Client: My target is a thioredoxin-dependent peroxiredoxin: MAVDSWRLVTKGSVPPNFTLKDQNGRPVSLNKFKGKPVVVYFYPADETPGCTKQACAFRDSYEKFKKAGAEVLGISGDDTASHKAFAQKYRLPFTLLSDEGNRVRKEWGVPGDLFGTLPGRQTYVLDKNGVVQYIYNNQFQPEKHIGETLKILQGL

My starting binder is a nanobody: EVQLVESGGGLVQPGGSLRLSCAASGFTEPVYGSSWVRQAPGKGLEWVATIWEDDGETDYVDSVKGRFTISRDNAKKSLYLQMNSLRAEDTAVYYCAKTAALPDGGSKDYRGQGTLVTVSS

Predicted structure:
Amino acid sequence: MAVDSWRLVTKGSVPPNFTLKDQNGRPVSLNKFKGKPVVVYFYPADETPGCTKQACAFRDSYEKFKKAGAEVLGISGDDTASHKAFAQKYRLPFTLLSDEGNRVRKEWGVPGDLFGTLPGRQTYVLDKNGVVQYIYNNQFQPEKHIGETLKILQGL
Amino acid sequence: EVQLVESGGGLVQPGGSLRLSCAASGFTEPVYGSSWVRQAPGKGLEWVATIWEDDGETDYVDSVKGRFTISRDNAKKSLYLQMNSLRAEDTAVYYCAKTAALPDGGSKDYRGQGTLVTVSS
Repeated sequence: MAVDSWRLVTKGSVPPNFTLKDQNGRPVSLNKFKGKPVVVYFYPADETPGCTKQACAFRDSYEKFKKAGAEVLGISGDDTASHKAFAQKYRLPFTLLSDEGNRVRKEWGVPGDLFGTLPGRQTYVLDKNGVVQYIYNNQFQPEKHIGETLKILQGL
Repeated sequence: EVQLVESGGGLVQPGGSLRLSCAASGFTEPVYGSSWVRQAPGKGLEWVATIWEDDGETDYVDSVKGRFTISRDNAKKSLYLQMNSLRAEDTAVYYCAKTAALPDGGSKDYRGQGTLVTVSS
């Protein structure tokens, strides 16, 4: 269950596993991606301007992530139906995971933005062994998450 | 030194209107977004609205959509919140907040001291 700050996901750690439903209702476990890099990005909510910009930027660069051998997982507290509508509307080719009650977000210690009034926008790059290599937070420059993560992936 | 100074608060009857202003100074790095957050008596902070500095897009918490309008005047370094059809539930201290770049590619949030809005008969 929940423990103190030593459970925070930091550079050099292996995050706790999770199993969350994707936009099609299928269970997805983080540990199944051992053997390849994984980009895990937490975002506030489907179909808000910042989240739409971020998702579309990941979509537009998705071939670069595939070329790097990386999986892209987007996580928010929205339900599977919301994720499905969001992915269909913007033709998102990557996985959106439903973190009901923000349990995984809290467990990983994703900080809130704007003095805790908004769920934080934070992206993690995991290497093929599931070790966190990079953490990037930027609420209002959502497109920077793509460039920062690609730069790290290219150095792995 | 970054300073954010809110003004325009006061006592207003339900259904009334107020316009809040925020004067900004001291930013040496780009501002990415400007927001209003509020704190009702005995409650935690609540996000109200944001305007993105790059394209001027806006977003609002559901409870104020259609009643509040966030706007800016970059020449005057000012942020505004036009509040219409005010309700008792809108009673709060309203804070101007700005999110600015850090040199390493991250960001930092700043807020002012707040201005009190009281909606009461």

Where do they meet?

Consultant: On the target's hydrophobic loop residues Leu114, Phe115, Leu118 and Phe140, and a helical patch of Pro49, Gly50 and Lys53. Numbering is sequential along each chain, with no antibody scheme. All structures and outcomes here are computed predictions, plausible but unverified.

Client: Each step mutates the best binder so far, the parent sequence. With glycines in place of Tyr32 and Asp109, would the complex be more or less stable?

Consultant: Far less stable, by prediction. In the parent, Tyr32 in CDR1 rests against target Phe140 and Gln141, while Asp109 in CDR3 hydrogen-bonds to the target's Leu114 backbone and touches Leu114 and Phe115. The variant has no reliable pose, and this step cannot separate the mutations.

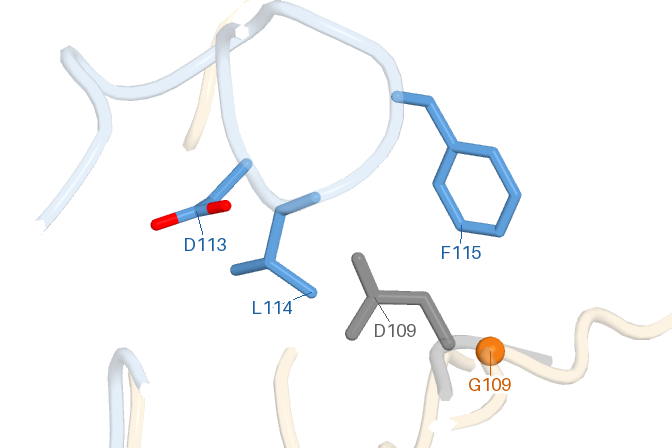
Glycine in place of Asp109, laid onto the parent's pose, with the old side chain gray, the new residue orange, and target Asp113, Leu114 and Phe115 blue. In every panel, a dashed line is a polar contact in that particular model; a bond that most other predictions lack is treated as absent in the text.

Client: Should I expect aspartate in place of Glu57 to leave binding intact, or change it?

Consultant: Expect it to stay about intact. This CDR2 position goes from grazing target Pro49 and Lys53 to forming a salt bridge with Lys53, but binder Asp54 loses its own, so the exchange may cancel out.

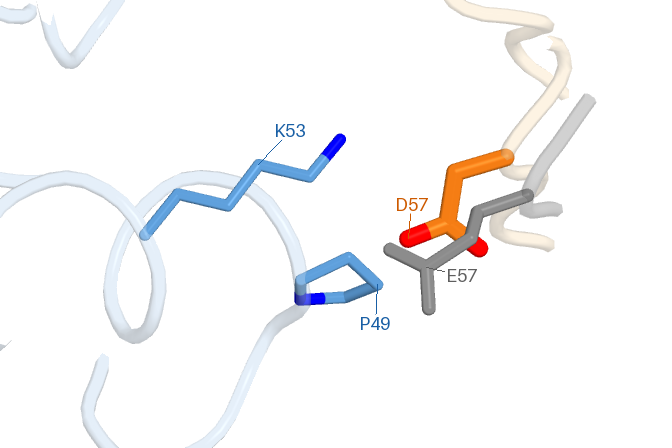
Aspartate in place of Glu57, with target Pro49 and Lys53.

Client: Where does asparagine in place of Asp109 stand relative to the parent sequence?

Consultant: Far behind in predicted binding, with no dependable pose. Asparagine is similar in size but neutral, which suggests that the carboxylate matters, perhaps as a stronger hydrogen-bond acceptor for the target's Leu114 backbone.

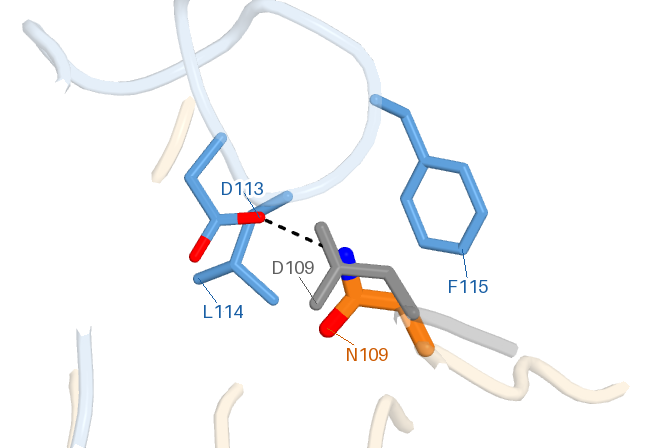
Asparagine in place of Asp109, with target Asp113, Leu114 and Phe115.

Client: Is the binder worse with alanine in place of Gly33?

Consultant: No, it is predicted to bind better, and becomes the parent sequence. Glycine in CDR1 hardly reaches target Phe140, whereas alanine's methyl sits against it, probably filling a small gap. Binder Tyr32 gains a hydrogen bond to target Asn138, and binder Trp52 to the Phe140 backbone, although binder Asp54 loses its salt bridge.

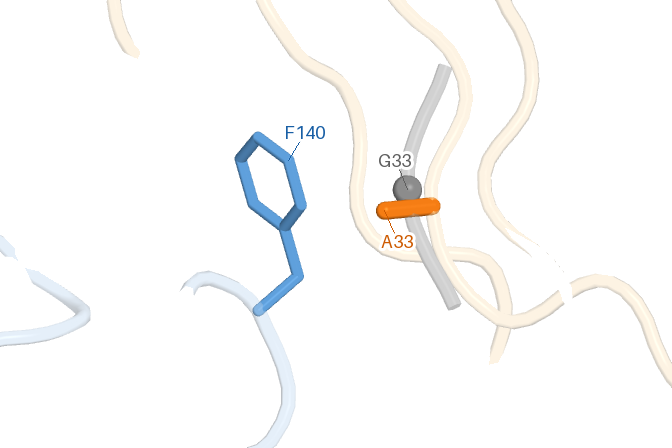
Alanine in place of Gly33, with target Phe140.

Client: With glycine in place of Asp104, would the complex be more or less stable?

Consultant: About equally stable, as modelled. Neither residue makes lasting target contact from this CDR3 position. Binder Tyr32 loses its contacts with target Asn138 and Phe140, and binder Gly105 its backbone hydrogen bond to target Tyr136, at no apparent cost. Asp104 stays.

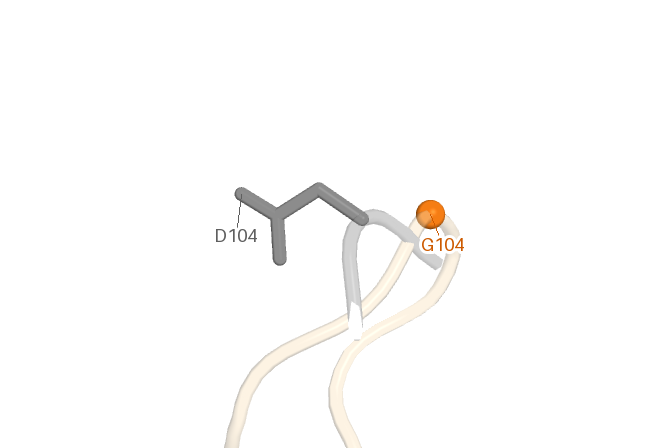
Glycine in place of Asp104, with no target residue close enough to draw.

Client: Should serine in place of Asp109 leave binding intact, or change it?

Consultant: The predicted change is for the worse. Serine still touches target Phe115 but loses the hydrogen bond and packing with Leu114, plausibly because it is too short. Binder Gly105 also lets go of target Tyr136.

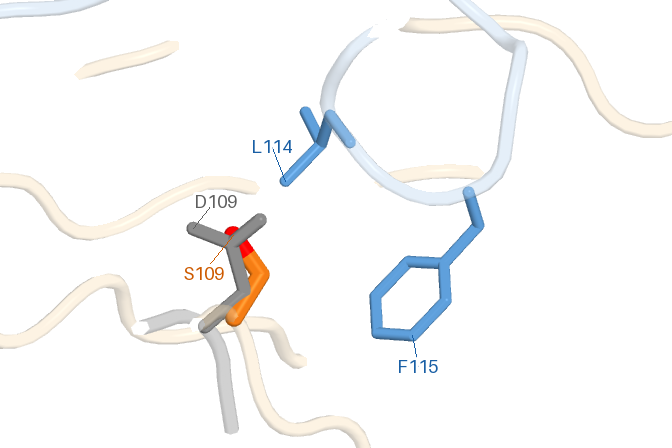
Serine in place of Asp109, with target Leu114 and Phe115.

Client: Where does a variant with methionine in place of Ala33 and valine in place of Asp109 stand?

Consultant: Far behind the parent in predicted binding, with no trustworthy pose. Methionine may crowd target Phe140, and valine's side chain cannot hydrogen-bond to target Leu114. Either or both could be responsible.

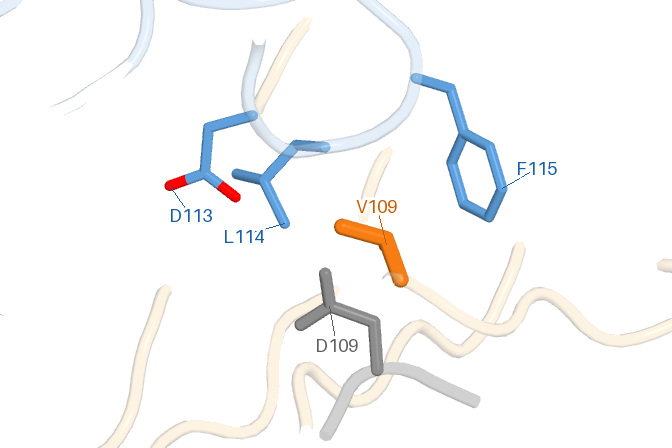
Valine in place of Asp109, with target Asp113, Leu114 and Phe115.

Client: Is the binder worse with isoleucine in place of Thr50?

Consultant: Yes, it is predicted to bind far worse. Thr50 in CDR2 lies against target Phe140, and the variant cannot be placed with confidence. Isoleucine might seem suited to an aromatic neighbour, but the space may be too tight, or the hydroxyl may matter.

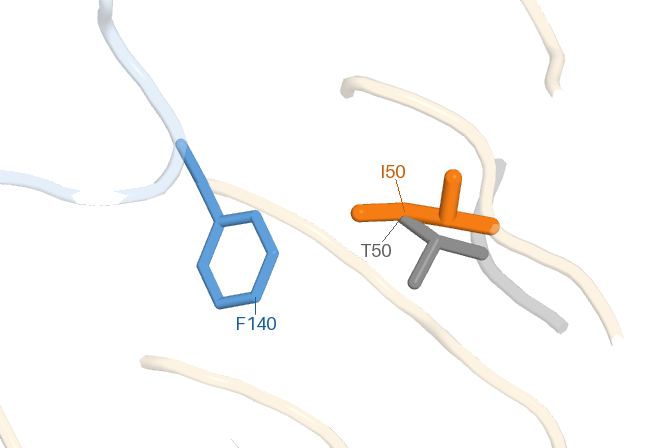
Isoleucine in place of Thr50, with target Phe140.

Client: Would glycine in place of Ser35 make the complex more or less stable?

Consultant: Much less stable, in the prediction. Ser35 in CDR1 only brushes target Leu114 and Phe140, and glycine only Leu114, yet the pose shifts. Binder Tyr32 moves from target Asn138 and Gln141 to Asp113 and Gln139, and binder Ala33 leaves Phe140. Serine may therefore help shape the binding surface.

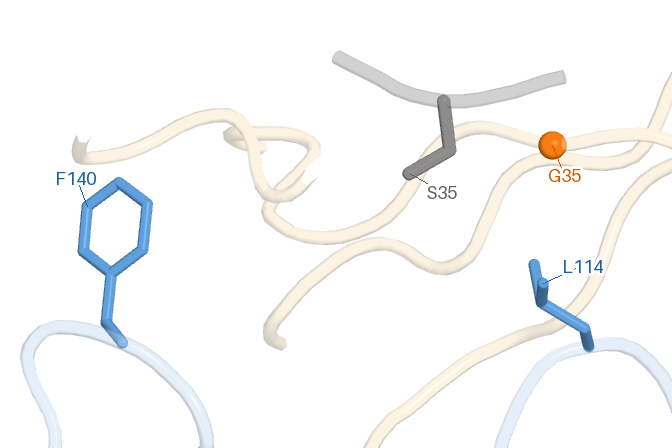
Glycine in place of Ser35, with target Leu114 and Phe140.

Client: Should I expect glutamate in place of Trp52 to change binding?

Consultant: Expect it to remain roughly intact. This CDR2 position gives up packing and a backbone hydrogen bond with target Phe140 for a salt bridge with target Lys53. Binder Tyr32 and Gly105 lose hydrogen bonds too. The charge pairing may compensate, but the parent is unchanged.

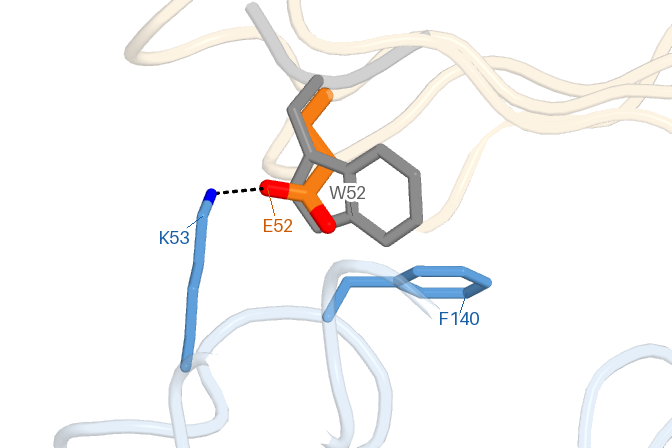
Glutamate in place of Trp52, with target Lys53 and Phe140.

Client: Where does glycine in place of Asp109 stand on its own?

Consultant: Far behind the parent in computed binding, with no credible pose. Removing the side chain that holds target Leu114 and Phe115 is damaging enough alone, so the first step tells us little about glycine at binder position 32.

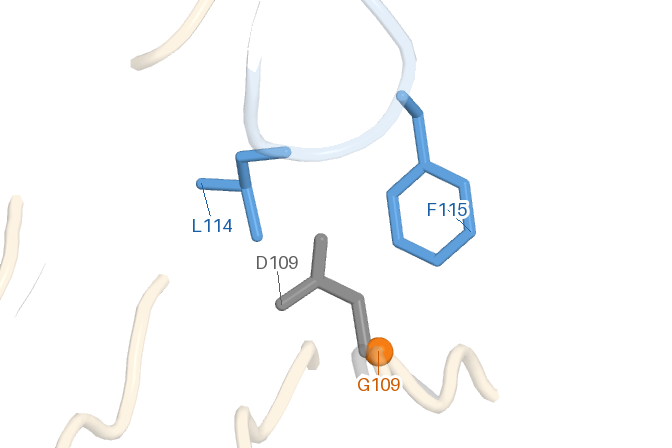
Glycine in place of Asp109, laid onto the parent's pose, with target Leu114 and Phe115.

Client: Is the binder worse with phenylalanine in place of Trp52 and aspartate in place of Glu57?

Consultant: No, predicted binding improves, and both mutations carry forward. Phenylalanine loses tryptophan's hydrogen bond but keeps against target Phe140 and adds Gly50. Glu57 already has a salt bridge to target Lys53 in this parent; aspartate retains it, shifting its packing from target Pro49 to Lys53. Binder Tyr32 leaves target Asn138 and Phe140 and hydrogen-bonds to Gln141, while binder Gly105 releases target Tyr136. Aspartate alone makes little difference in the starting design, but neither mutation is isolated here.

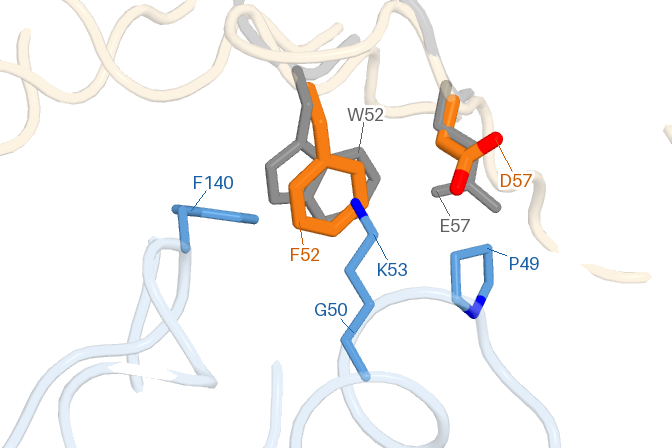
Phenylalanine in place of Trp52 and aspartate in place of Glu57, with target Pro49, Gly50, Lys53 and Phe140.

Client: With arginine in place of Thr50, would the complex be more or less stable?

Consultant: Far less stable, as computed. Arginine loses threonine's contact with target Phe140 and merely grazes Leu118. Binder Phe52 comes off target Gly50 and Phe140, and binder Val37 off target Leu114. A long, charged side chain probably cannot fit this hydrophobic spot.

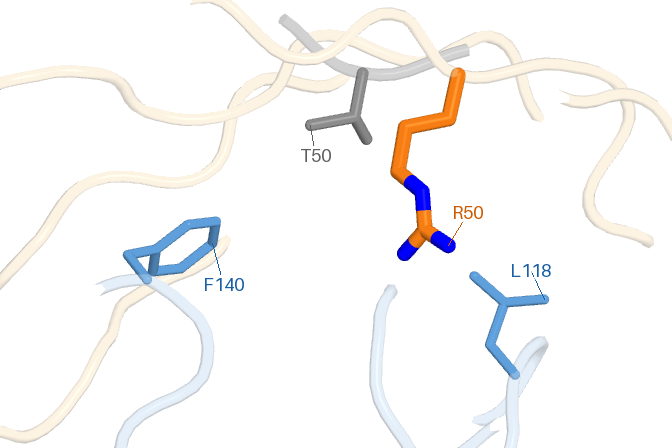
Arginine in place of Thr50, with target Leu118 and Phe140.

Client: Should threonine in place of Phe52 leave binding intact, or change it?

Consultant: It leaves predicted binding about intact, and Phe52 stays. Threonine loses target Gly50 and scarcely reaches Phe140, and binder Asp55 loses its salt bridge to target Lys53. However, binder Tyr32 settles against target Asn138 and Phe140, and binder Ser35 against target Leu114, which may offset the losses.

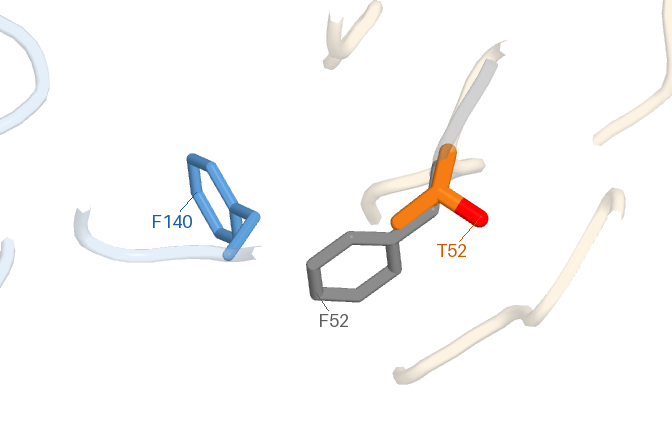
Threonine in place of Phe52, with the parent laid onto the new pose beside target Phe140.

Client: Where does threonine in place of Asp109 stand relative to the parent sequence?

Consultant: Behind it in modelled binding. Like serine, threonine keeps target Phe115 but loses the hydrogen bond and packing with Leu114. Binder Ser35 and Trp47 take over from Val37 against that leucine, apparently without making up the difference.

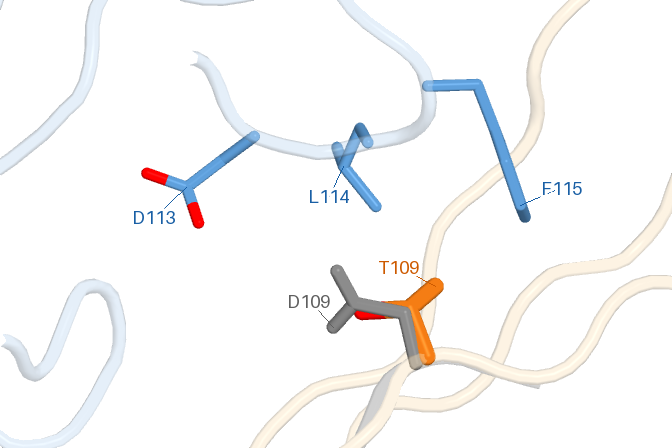
Threonine in place of Asp109, with target Asp113, Leu114 and Phe115.

Client: Is the binder worse with leucine in place of Thr99?

Consultant: Yes, far worse by prediction, and no reliable pose emerges. Thr99 in CDR3 sits against target Phe140. As at binder position 50, extra bulk or the missing hydroxyl could be the cause.

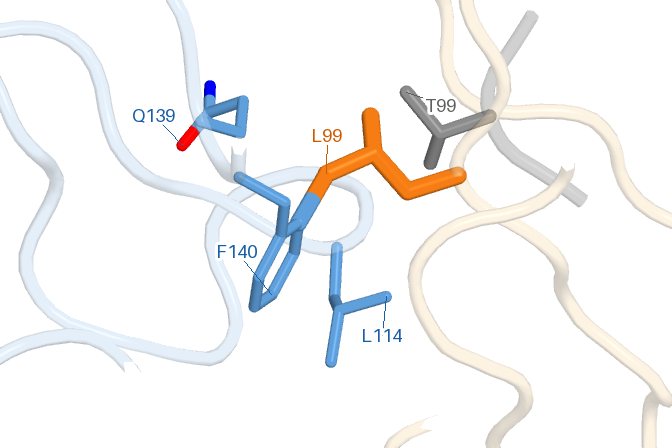
Leucine in place of Thr99, with target Leu114, Gln139 and Phe140.

Client: Would valine in place of Tyr32 make the complex more or less stable?

Consultant: Far more stable, in the prediction, and this becomes the parent sequence. Valine stays against target Gln141 without tyrosine's hydrogen bond, while the backbone of binder Gly105 gains hydrogen bonds to target Tyr136 and Asn138. The smaller side chain may let CDR3 settle closer, though the contacts do not fully explain so large a gain.

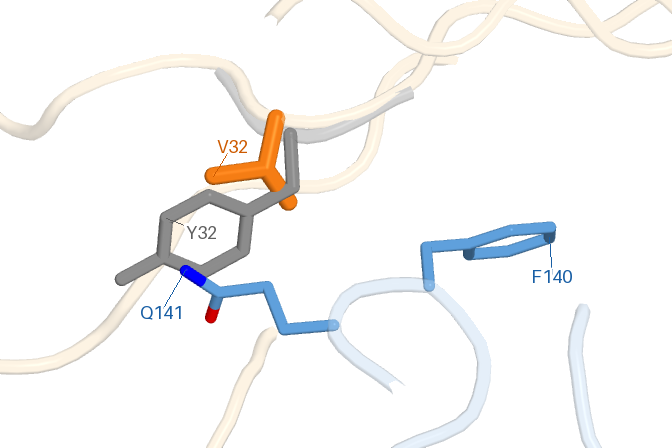
Valine in place of Tyr32, with target Phe140 and Gln141.

Client: Should I expect asparagine in place of Asp59, with threonine in place of Ala101, to change binding?

Consultant: Yes, expect a change for the worse. Position 59 in CDR2 touches target Thr48 and Pro49 either way, and position 101 in CDR3 goes from skimming target Gln141 to hydrogen-bonding with it. These contacts do not explain the decline, and neither mutation can be singled out.

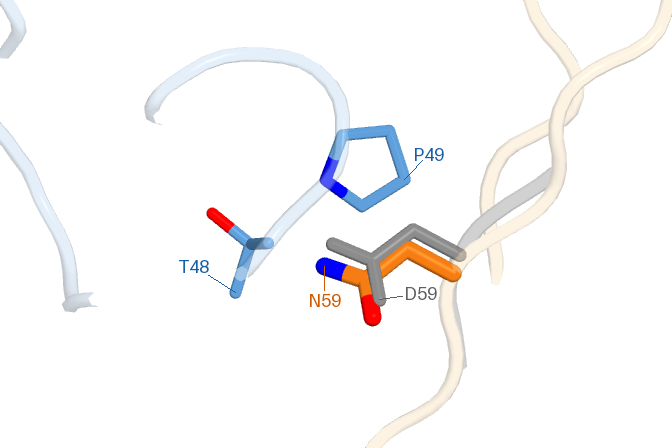
Asparagine in place of Asp59, with target Thr48 and Pro49.

Client: Which design comes out best?

Consultant: The one carrying Val32, Ala33, Phe52 and Asp57, predicted to bind far better than the start: EVQLVESGGGLVQPGGSLRLSCAASGFTEPVVASSWVRQAPGKGLEWVATIFEDDGDTDYVDSVKGRFTISRDNAKKSLYLQMNSLRAEDTAVYYCAKTAALPDGGSKDYRGQGTLVTVSS

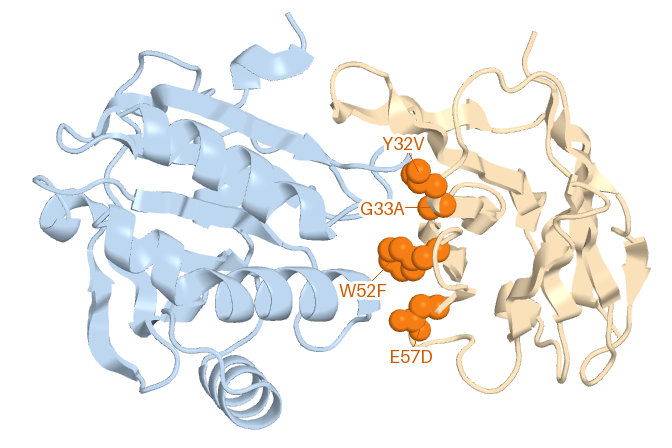
The final complex, with the target pale blue, the binder pale orange, and side chains that differ from the start as orange spheres.

Client: What does this target want from a binder?

Consultant: The predictions favor surrounding target Phe140 with compact side chains: binder Ala33, Thr50 and Thr99. Binder Phe52 joins them, although that position is more forgiving, and valine is preferred to tyrosine at position 32, beside target Gln141.

At target Leu114 and Phe115, they favor binder Asp109, with its hydrogen bond to the backbone. The framework's Val37, Leu45, Trp47 and Arg111 cover that loop through to target Leu118. Acidic binder residues Asp55 and Asp57 pair with target Lys53, and the binder's Gly105 backbone meets target Tyr136 and Asn138.

They argue against replacing Asp109, even with asparagine, against bulkier residues at 50 or 99, and against glycine at 35.